The surface that this nanobody covers on its target, a bacterial PIN domain-containing protein, combines hydrophobic helical faces with loops that carry charged side chains.

Target sequence: MKILLDTHMLLWALTDDPKLPQKAREIIEQDENDIYYSMISLWEIELKHLLHPLQMMVNAEVVRRYCEEAGLRQLPIHEKHIFTLHTLVRPDHVKPHKDPFDRLLICQAKCENMLFLTHDGLLVDYNEPCVCVV

Starting nanobody: QVQLVESGGGLVQAGGSLRLSCAASGFSILFRSIHWYRQAPGKEREWVAAISGFEDDTHYADSVKGRFTISRDNAKNTVYLQMNSLKPEDTAVYYCNVDKFRRLRGGRDYWGQGTQVTVSS

This is the structural model for those sequences.
Amino acid sequence: MKILLDTHMLLWALTDDPKLPQKAREIIEQDENDIYYSMISLWEIELKHLLHPLQMMVNAEVVRRYCEEAGLRQLPIHEKHIFTLHTLVRPDHVKPHKDPFDRLLICQAKCENMLFLTHDGLLVDYNEPCVCVV
Amino acid sequence: QVQLVESGGGLVQAGGSLRLSCAASGFSILFRSIHWYRQAPGKEREWVAAISGFEDDTHYADSVKGRFTISRDNAKNTVYLQMNSLKPEDTAVYYCNVDKFRRLRGGRDYWGQGTQVTVSS
Repeated sequence: MKILLDTHMLLWALTDDPKLPQKAREIIEQDENDIYYSMISLWEIELKHLLHPLQMMVNAEVVRRYCEEAGLRQLPIHEKHIFTLHTLVRPDHVKPHKDPFDRLLICQAKCENMLFLTHDGLLVDYNEPCVCVV
Repeated sequence: QVQLVESGGGLVQAGGSLRLSCAASGFSILFRSIHWYRQAPGKEREWVAAISGFEDDTHYADSVKGRFTISRDNAKNTVYLQMNSLKPEDTAVYYCNVDKFRRLRGGRDYWGQGTQVTVSS
């Protein structure tokens, strides 16, 4: 199964952080699963490093190198991912969700037939079958 | 060569304090979560505390919350465990650990040799 990690899940997996949910760890460690990280996550990490270097002490190039050493596959950005943003809708009565990185990651998973692994419960309200909250 | 060396253990009376150190060599602790475990005689190893590799977040087992504090000094490549209000049940060999990608694609666990903590009543 093709699995796309959100940015926090990626960082928790790479650093062996206790915040990584056990169900997520089991999914990531299954040999039959192909684990992907997005160039969108590298962009988010680089911005966080530039703006808040004490909170994100490594840059995106370092993270990319660790991803390669861990055997993760990179998912590039294509225009179809961007065009798919207009298909993402939330009911008016739910909490707002404005994170442009998470929205584009959902679109990538939708376009590429991947399971999007996240810890953010707000993402269920997109009603997208690819979103897996753990 | 990757190496972790624990120090700072000893004998202390209940209610006392100790500070453990975990010095790393052969790799940087930057961007790595460092974990403390402990093992009492005849028991399974149990997780105690961790410090995140990228956000300085700290995590504790329920049995030590409020009494133990984990911290790191990246310049000295060292992690610390401050143990306050010690109890006899805290008696164990304490180990630090880093897991280099093992759980993703066959990385290796690195463990120190441990440092003994003995808490007398």

Residues are numbered sequentially along each chain, not by an antibody scheme. All structures and outcomes here are computed, not measured. Each step changes the binder and is compared with the current lead, initially the starting design.

## Step 1: Position 35

Q: Does p.His35Asn impair predicted binding to the target?

A: Yes, binding is predicted to be impaired. In CDR1, His35 hydrogen-bonds to the backbone of target Asp16 and rests against Pro18. The variant cannot be placed reliably, but the shorter, ringless asparagine may be unable to do both jobs.

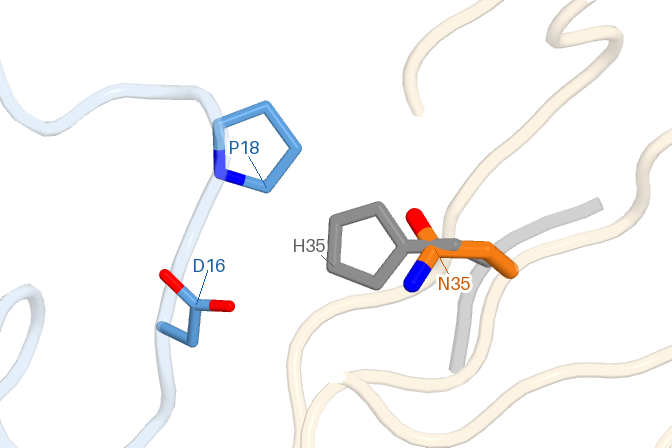
The p.His35Asn replacement near target Asp16 and Pro18, with the old side chain gray, the new one orange and target residues blue. These views use one predicted model apiece and draw its polar contacts as dashes; the description keeps to bonds found in a majority of the models.

## Step 2: Position 101

Q: Does p.Phe101Leu disrupt the binder's modelled association with the target?

A: No, association is predicted to improve. Phe101 in CDR3 only grazes target Leu14, and leucine makes no consistent contact, so the contacts do not explain the gain. This variant becomes the current lead.

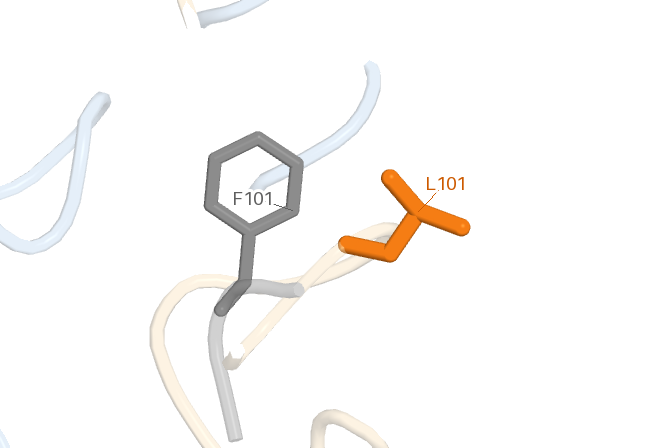
The p.Phe101Leu replacement, with the old binder laid onto the new pose and no target residue close enough to draw.

## Step 3: Position 103

Q: Tighter or looser binding after p.Arg103Tyr?

A: Much looser, by prediction. Arg103 in CDR3 merely brushes target Ala70, and the variant's position is uncertain. Arginine's charge or flexibility may matter more than that light contact suggests.

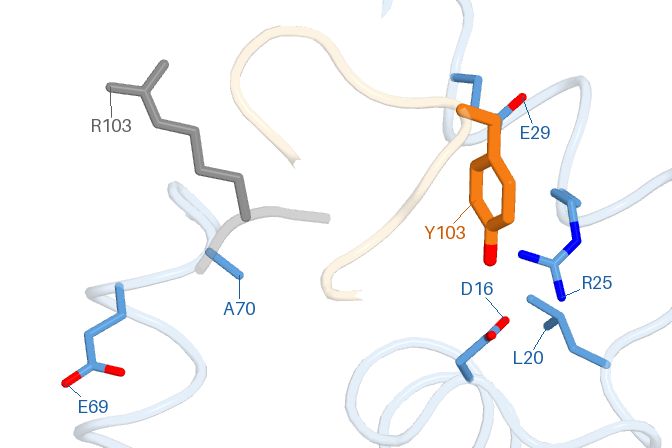
The p.Arg103Tyr variant laid onto the earlier pose, near target Asp16, Arg25, Glu29, Glu69 and Ala70.

## Step 4: Position 104

Q: p.Leu104Arg: keep or toss, binding-wise?

A: Toss; predicted binding worsens sharply. In the current lead, Leu104 of CDR3 lies against target Ala13, Ile28 and Leu72. No dependable pose emerges for arginine, whose charge would probably be costly while the loop holds this position in a hydrophobic patch.

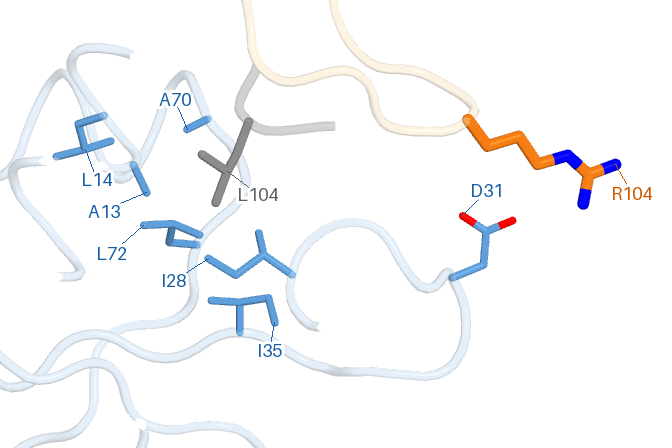
The p.Leu104Arg variant laid onto the earlier pose, near target Ala13, Ile28, Asp31 and Leu72.

## Step 5: Positions 52 and 104

Q: Does p.Ser52Glu + p.Leu104Met reduce the binder's predicted affinity?

A: Yes, computed affinity falls steeply. Ser52 in CDR2 hydrogen-bonds to target Asp17, which a glutamate could repel. Methionine stays hydrophobic but may fit differently against target Ala13, Ile28 and Leu72. The pose is unresolved, and neither replacement can be blamed alone.

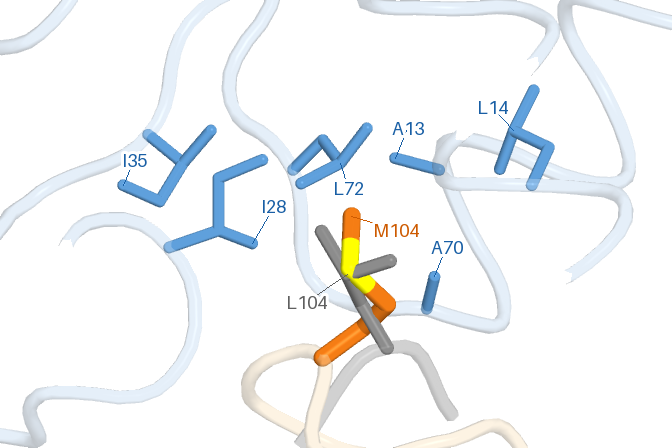
The p.Leu104Met replacement near target Ala13, Ile28 and Leu72.

## Step 6: Position 103

Q: Might the p.Arg103Trp variant be expected to bind more poorly?

A: Yes, far poorer binding is expected. Arginine's faint contact with target Ala70 gives way to an uncertain pose. Both aromatics fare badly here, suggesting that a rigid, neutral ring cannot stand in for a flexible, positive side chain.

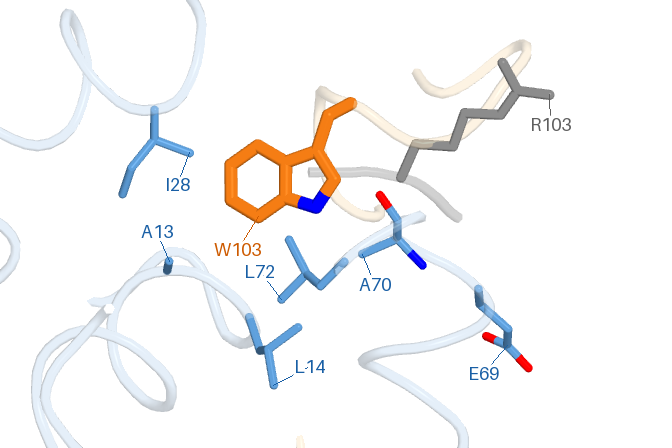
The p.Arg103Trp replacement near target Ile28, Glu69, Ala70 and Leu72.

## Step 7: Position 53

Q: Does p.Gly53Gln impair modelled binding?

A: Yes, it is predicted to be severely impaired. Gly53 in CDR2 just reaches target Thr15, and the variant finds no convincing placement. Glycine may allow a close approach or a backbone bend that glutamine hinders.

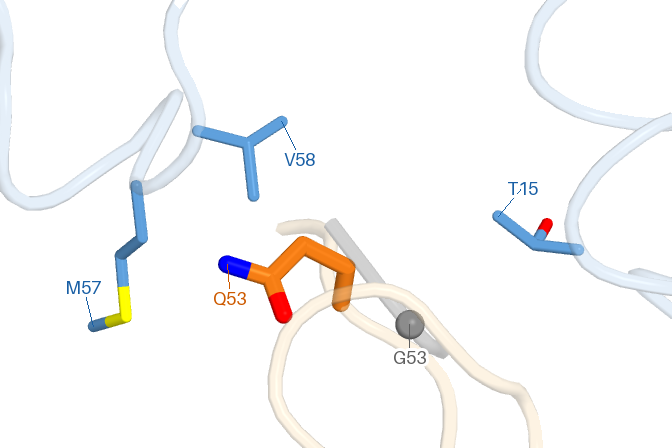
The p.Gly53Gln replacement near target Thr15, Met57 and Val58.

## Step 8: Position 53

Q: Does p.Gly53Tyr disrupt the predicted association?

A: Yes, modelled association is disrupted. Glycine's marginal contact with target Thr15 again gives way to a doubtful pose. Tyrosine costs less than the smaller glutamine, so bulk alone is an unlikely explanation; the loop may need glycine's backbone freedom.

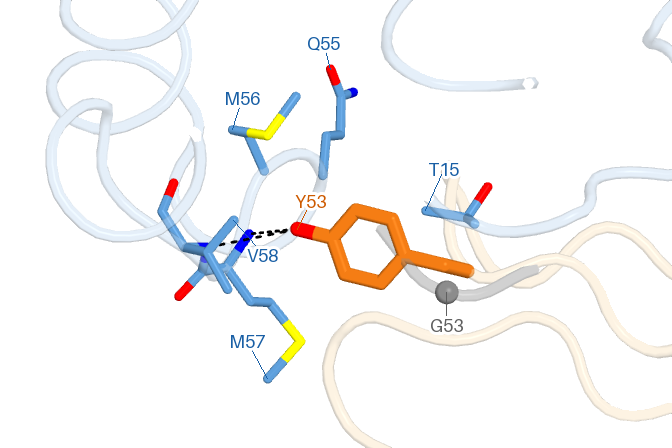
The p.Gly53Tyr replacement near target Thr15, Gln55, Met56, Met57 and Val58.

## Step 9: Position 50

Q: Tighter or looser binding after p.Ala50Asp?

A: Considerably looser, as computed. Ala50 in CDR2 sets its methyl group against target Pro18. The variant has no trustworthy pose, but aspartate would plausibly be too large and polar beside the proline ring.

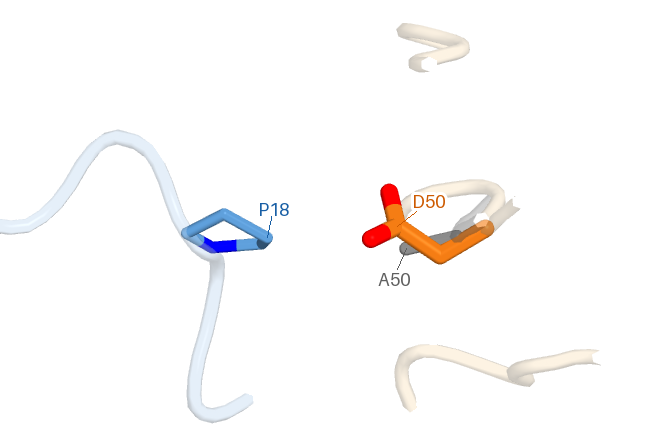
The p.Ala50Asp replacement near target Pro18.

## Step 10: Positions 31 and 50

Q: p.Phe31Ile + p.Ala50Gln: keep or toss?

A: Toss; binding is predicted to be far worse. Phe31 in CDR1 nestles among target Leu11, Leu14, Thr15, Val58, Val63 and Tyr66. Branched isoleucine may fill that pocket poorly, while glutamine may crowd target Pro18. Neither can be singled out, and the new contacts are unknown.

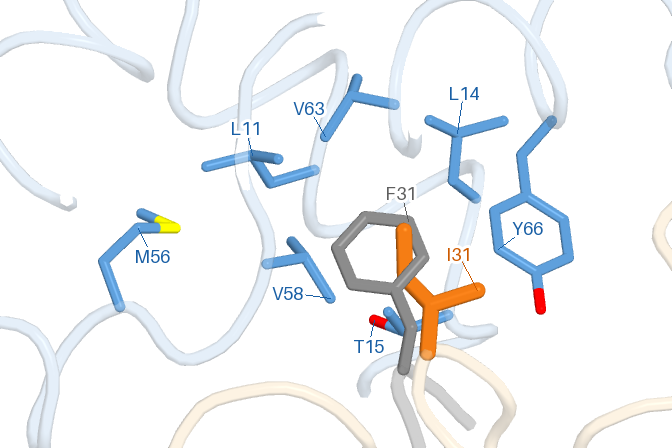
The p.Phe31Ile replacement among target Leu11, Leu14, Thr15, Val58, Val63 and Tyr66.

## Step 11: Position 31

Q: Does p.Phe31Trp reduce the binder's computed affinity?

A: Yes, predicted affinity drops greatly. Phenylalanine is already surrounded by the target's pocket, from Leu11 to Tyr66, and the tryptophan variant cannot be positioned with confidence. Its double ring is probably too large for the space.

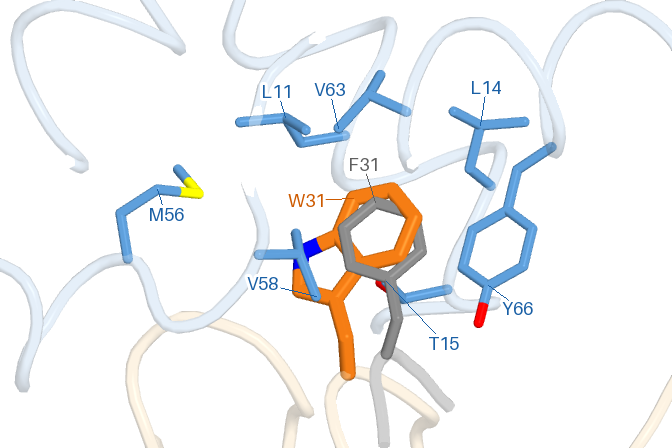
The p.Phe31Trp replacement among target Leu11, Leu14, Thr15, Val58, Val63 and Tyr66.

## Step 12: Positions 55 and 105

Q: Might the p.Glu55Tyr + p.Arg105Met variant be expected to bind more poorly?

A: Yes, poorer binding is expected. Glu55 in CDR2 forms a salt bridge with target Lys19 and leans on Gln55, whereas Arg105 in CDR3 has no lasting contact. Losing the bridge is a plausible cause, but the pose is unclear and the replacements are not tested separately.

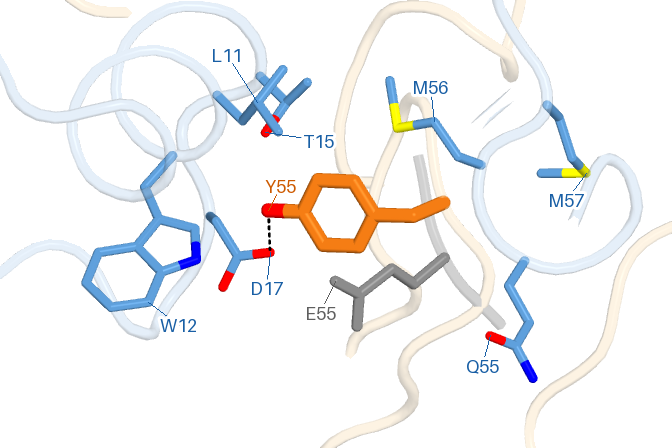
The p.Glu55Tyr replacement near target Trp12, Asp17, Gln55 and Met57.

## Step 13: Position 56

Q: Does p.Asp56Glu impair predicted binding?

A: Yes, modelled binding is heavily impaired. Asp56 in CDR2 only skims target Met57, and glutamate keeps the charge while adding one carbon. The variant has no reliable placement, and the contacts leave so large a loss unexplained.

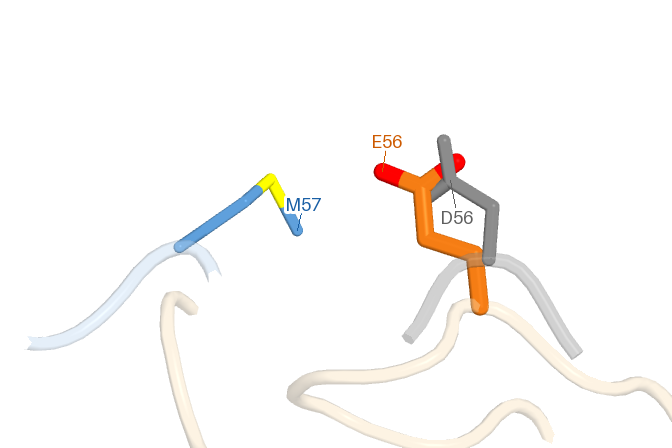
The p.Asp56Glu replacement near target Met57.

## Step 14: Position 102

Q: Does p.Arg102Phe disrupt the computed association?

A: Yes, it is predicted to be badly disrupted. Arg102 in CDR3 lies at the fringe of target Glu69 and Ala70. The variant's pose is unsettled, but a neutral ring may forfeit a general attraction to this acidic surface.

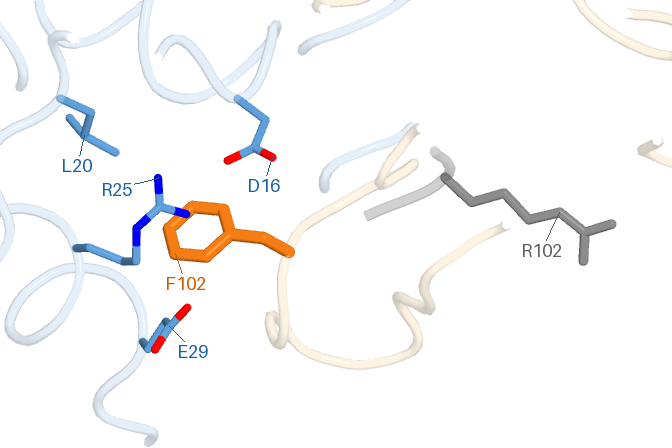
The p.Arg102Phe variant laid onto the earlier pose, near target Asp16, Leu20, Arg25 and Glu29.

## Step 15: Positions 31 and 99

Q: Tighter or looser binding after p.Phe31Met + p.Asp99Tyr?

A: Much tighter, by prediction. Met31 retains contact with target Leu14, Val58, Val63 and Tyr66, gives up Leu11 and Thr15, and adds Val62. In CDR3, Asp99 sits against the like charge of target Asp16. Tyrosine removes that pairing, still packs there, and also rests against and hydrogen-bonds to target Glu29.

Elsewhere, the binder gains a hydrogen bond from the Ser28 backbone to target Tyr66, another from His35 to target Asp16, and a salt bridge from Arg32 to target Glu69. Relieved repulsion and methionine's adaptable shape may both help, though the credit cannot be divided. Both replacements enter the current lead.

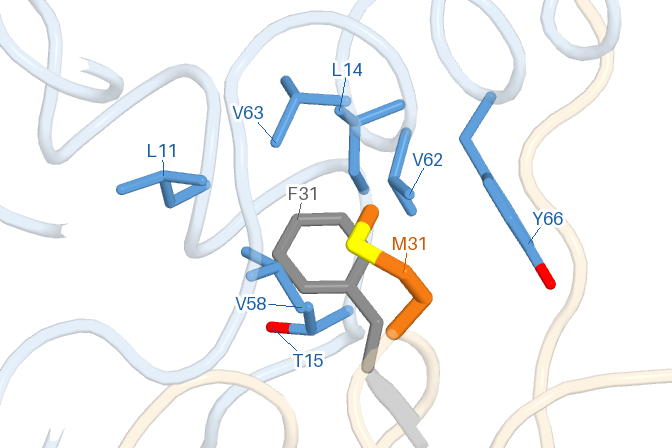
The p.Phe31Met replacement among target Leu14, Val58, Val62, Val63 and Tyr66.

## Step 16: Position 99

Q: p.Tyr99Phe: keep or toss, binding-wise?

A: Toss; computed binding worsens markedly. Phenylalanine still rests on target Asp16 but loses both the packing and the hydrogen bond with Glu29. Also lost are the His35 hydrogen bond to target Asp16, Lys100's packing against target Glu69, and Leu101's against target Ala70. Only a hydroxyl is removed, so that group probably helps anchor CDR3.

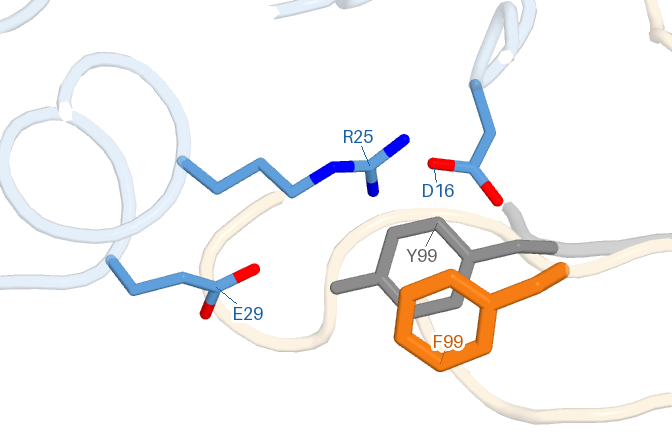
The p.Tyr99Phe replacement near target Asp16, Arg25 and Glu29.

## Step 17: Position 104

Q: Does p.Leu104Lys reduce the binder's predicted affinity?

A: No, modelled affinity increases. In the current lead, Leu104 has left its hydrophobic patch and only grazes target Asp31. Lysine hydrogen-bonds to that residue's backbone and forms a salt bridge with target Asp34. The changed surroundings probably explain why a positive charge helps here although arginine hurts in step 4. The replacement is kept.

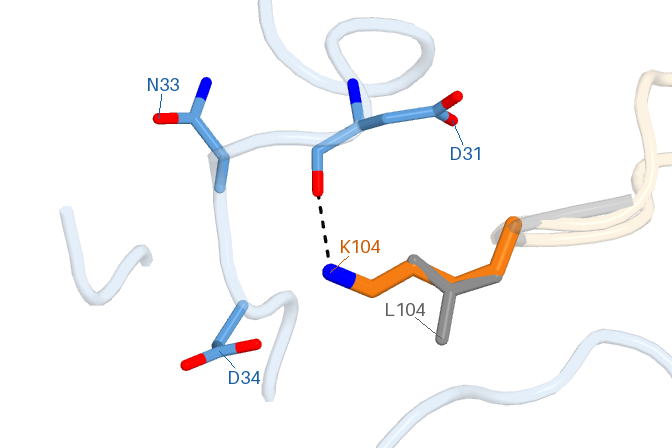
The p.Leu104Lys replacement near target Asp31, Asn33 and Asp34.

## What the predictions favor

The best design carries p.Phe31Met + p.Asp99Tyr + p.Phe101Leu + p.Leu104Lys. It is predicted to bind far better than the start, with a confidently modelled interface.

Final nanobody: QVQLVESGGGLVQAGGSLRLSCAASGFSILMRSIHWYRQAPGKEREWVAAISGFEDDTHYADSVKGRFTISRDNAKNTVYLQMNSLKPEDTAVYYCNVYKLRRKRGGRDYWGQGTQVTVSS

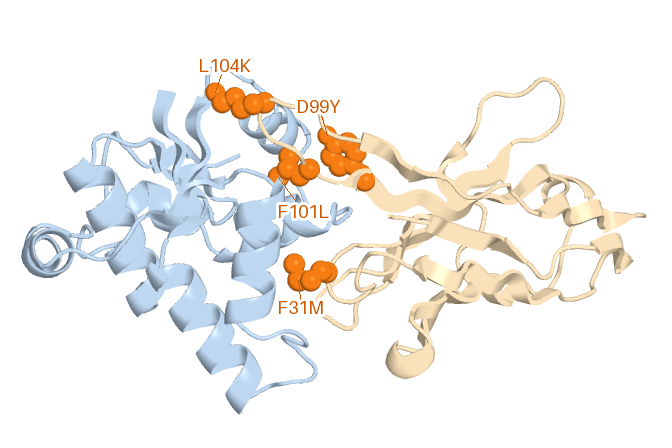
The final complex, with the target pale blue, the binder pale orange and side chains that differ from the start as orange spheres.

The predictions favor hydrophobic side chains over the target's nonpolar patches. Binder Met31 fills the pocket between target Leu14 and Tyr66, flanked by Leu30 on target Met57 and Val58. Binder Phe54 covers target Leu11, Trp12, Thr15 and Met56, while Leu101 now occupies the Ala13, Ile28 and Ala70 patch that Leu104 holds at the start.

Along the target stretch from Thr15 to Lys19, they favor hydrogen-bonding binder residues at Ser33, His35 and Ser52, a small Ala50 against the proline, and acidic Glu55 and Asp57 facing the lysine. Binder position 99 does best with tyrosine, whose hydroxyl reaches target Glu29.

The target's acidic rim suits positive side chains. Binder Arg32 and Lys100 pair with target Glu69, and Lys104 with target Asp34. Binder Arg103, once peripheral, ends up pairing with target Asp31 and hydrogen-bonding to the backbones of Ile28, Gln30 and Asn33.

In the binder, the predictions argue against tryptophan at 31, asparagine at 35, aspartate at 50, aromatics at 102 or 103, a charge at 104 while it faces the hydrophobic patch, and replacing Gly53 or lengthening Asp56, however slight their contacts look.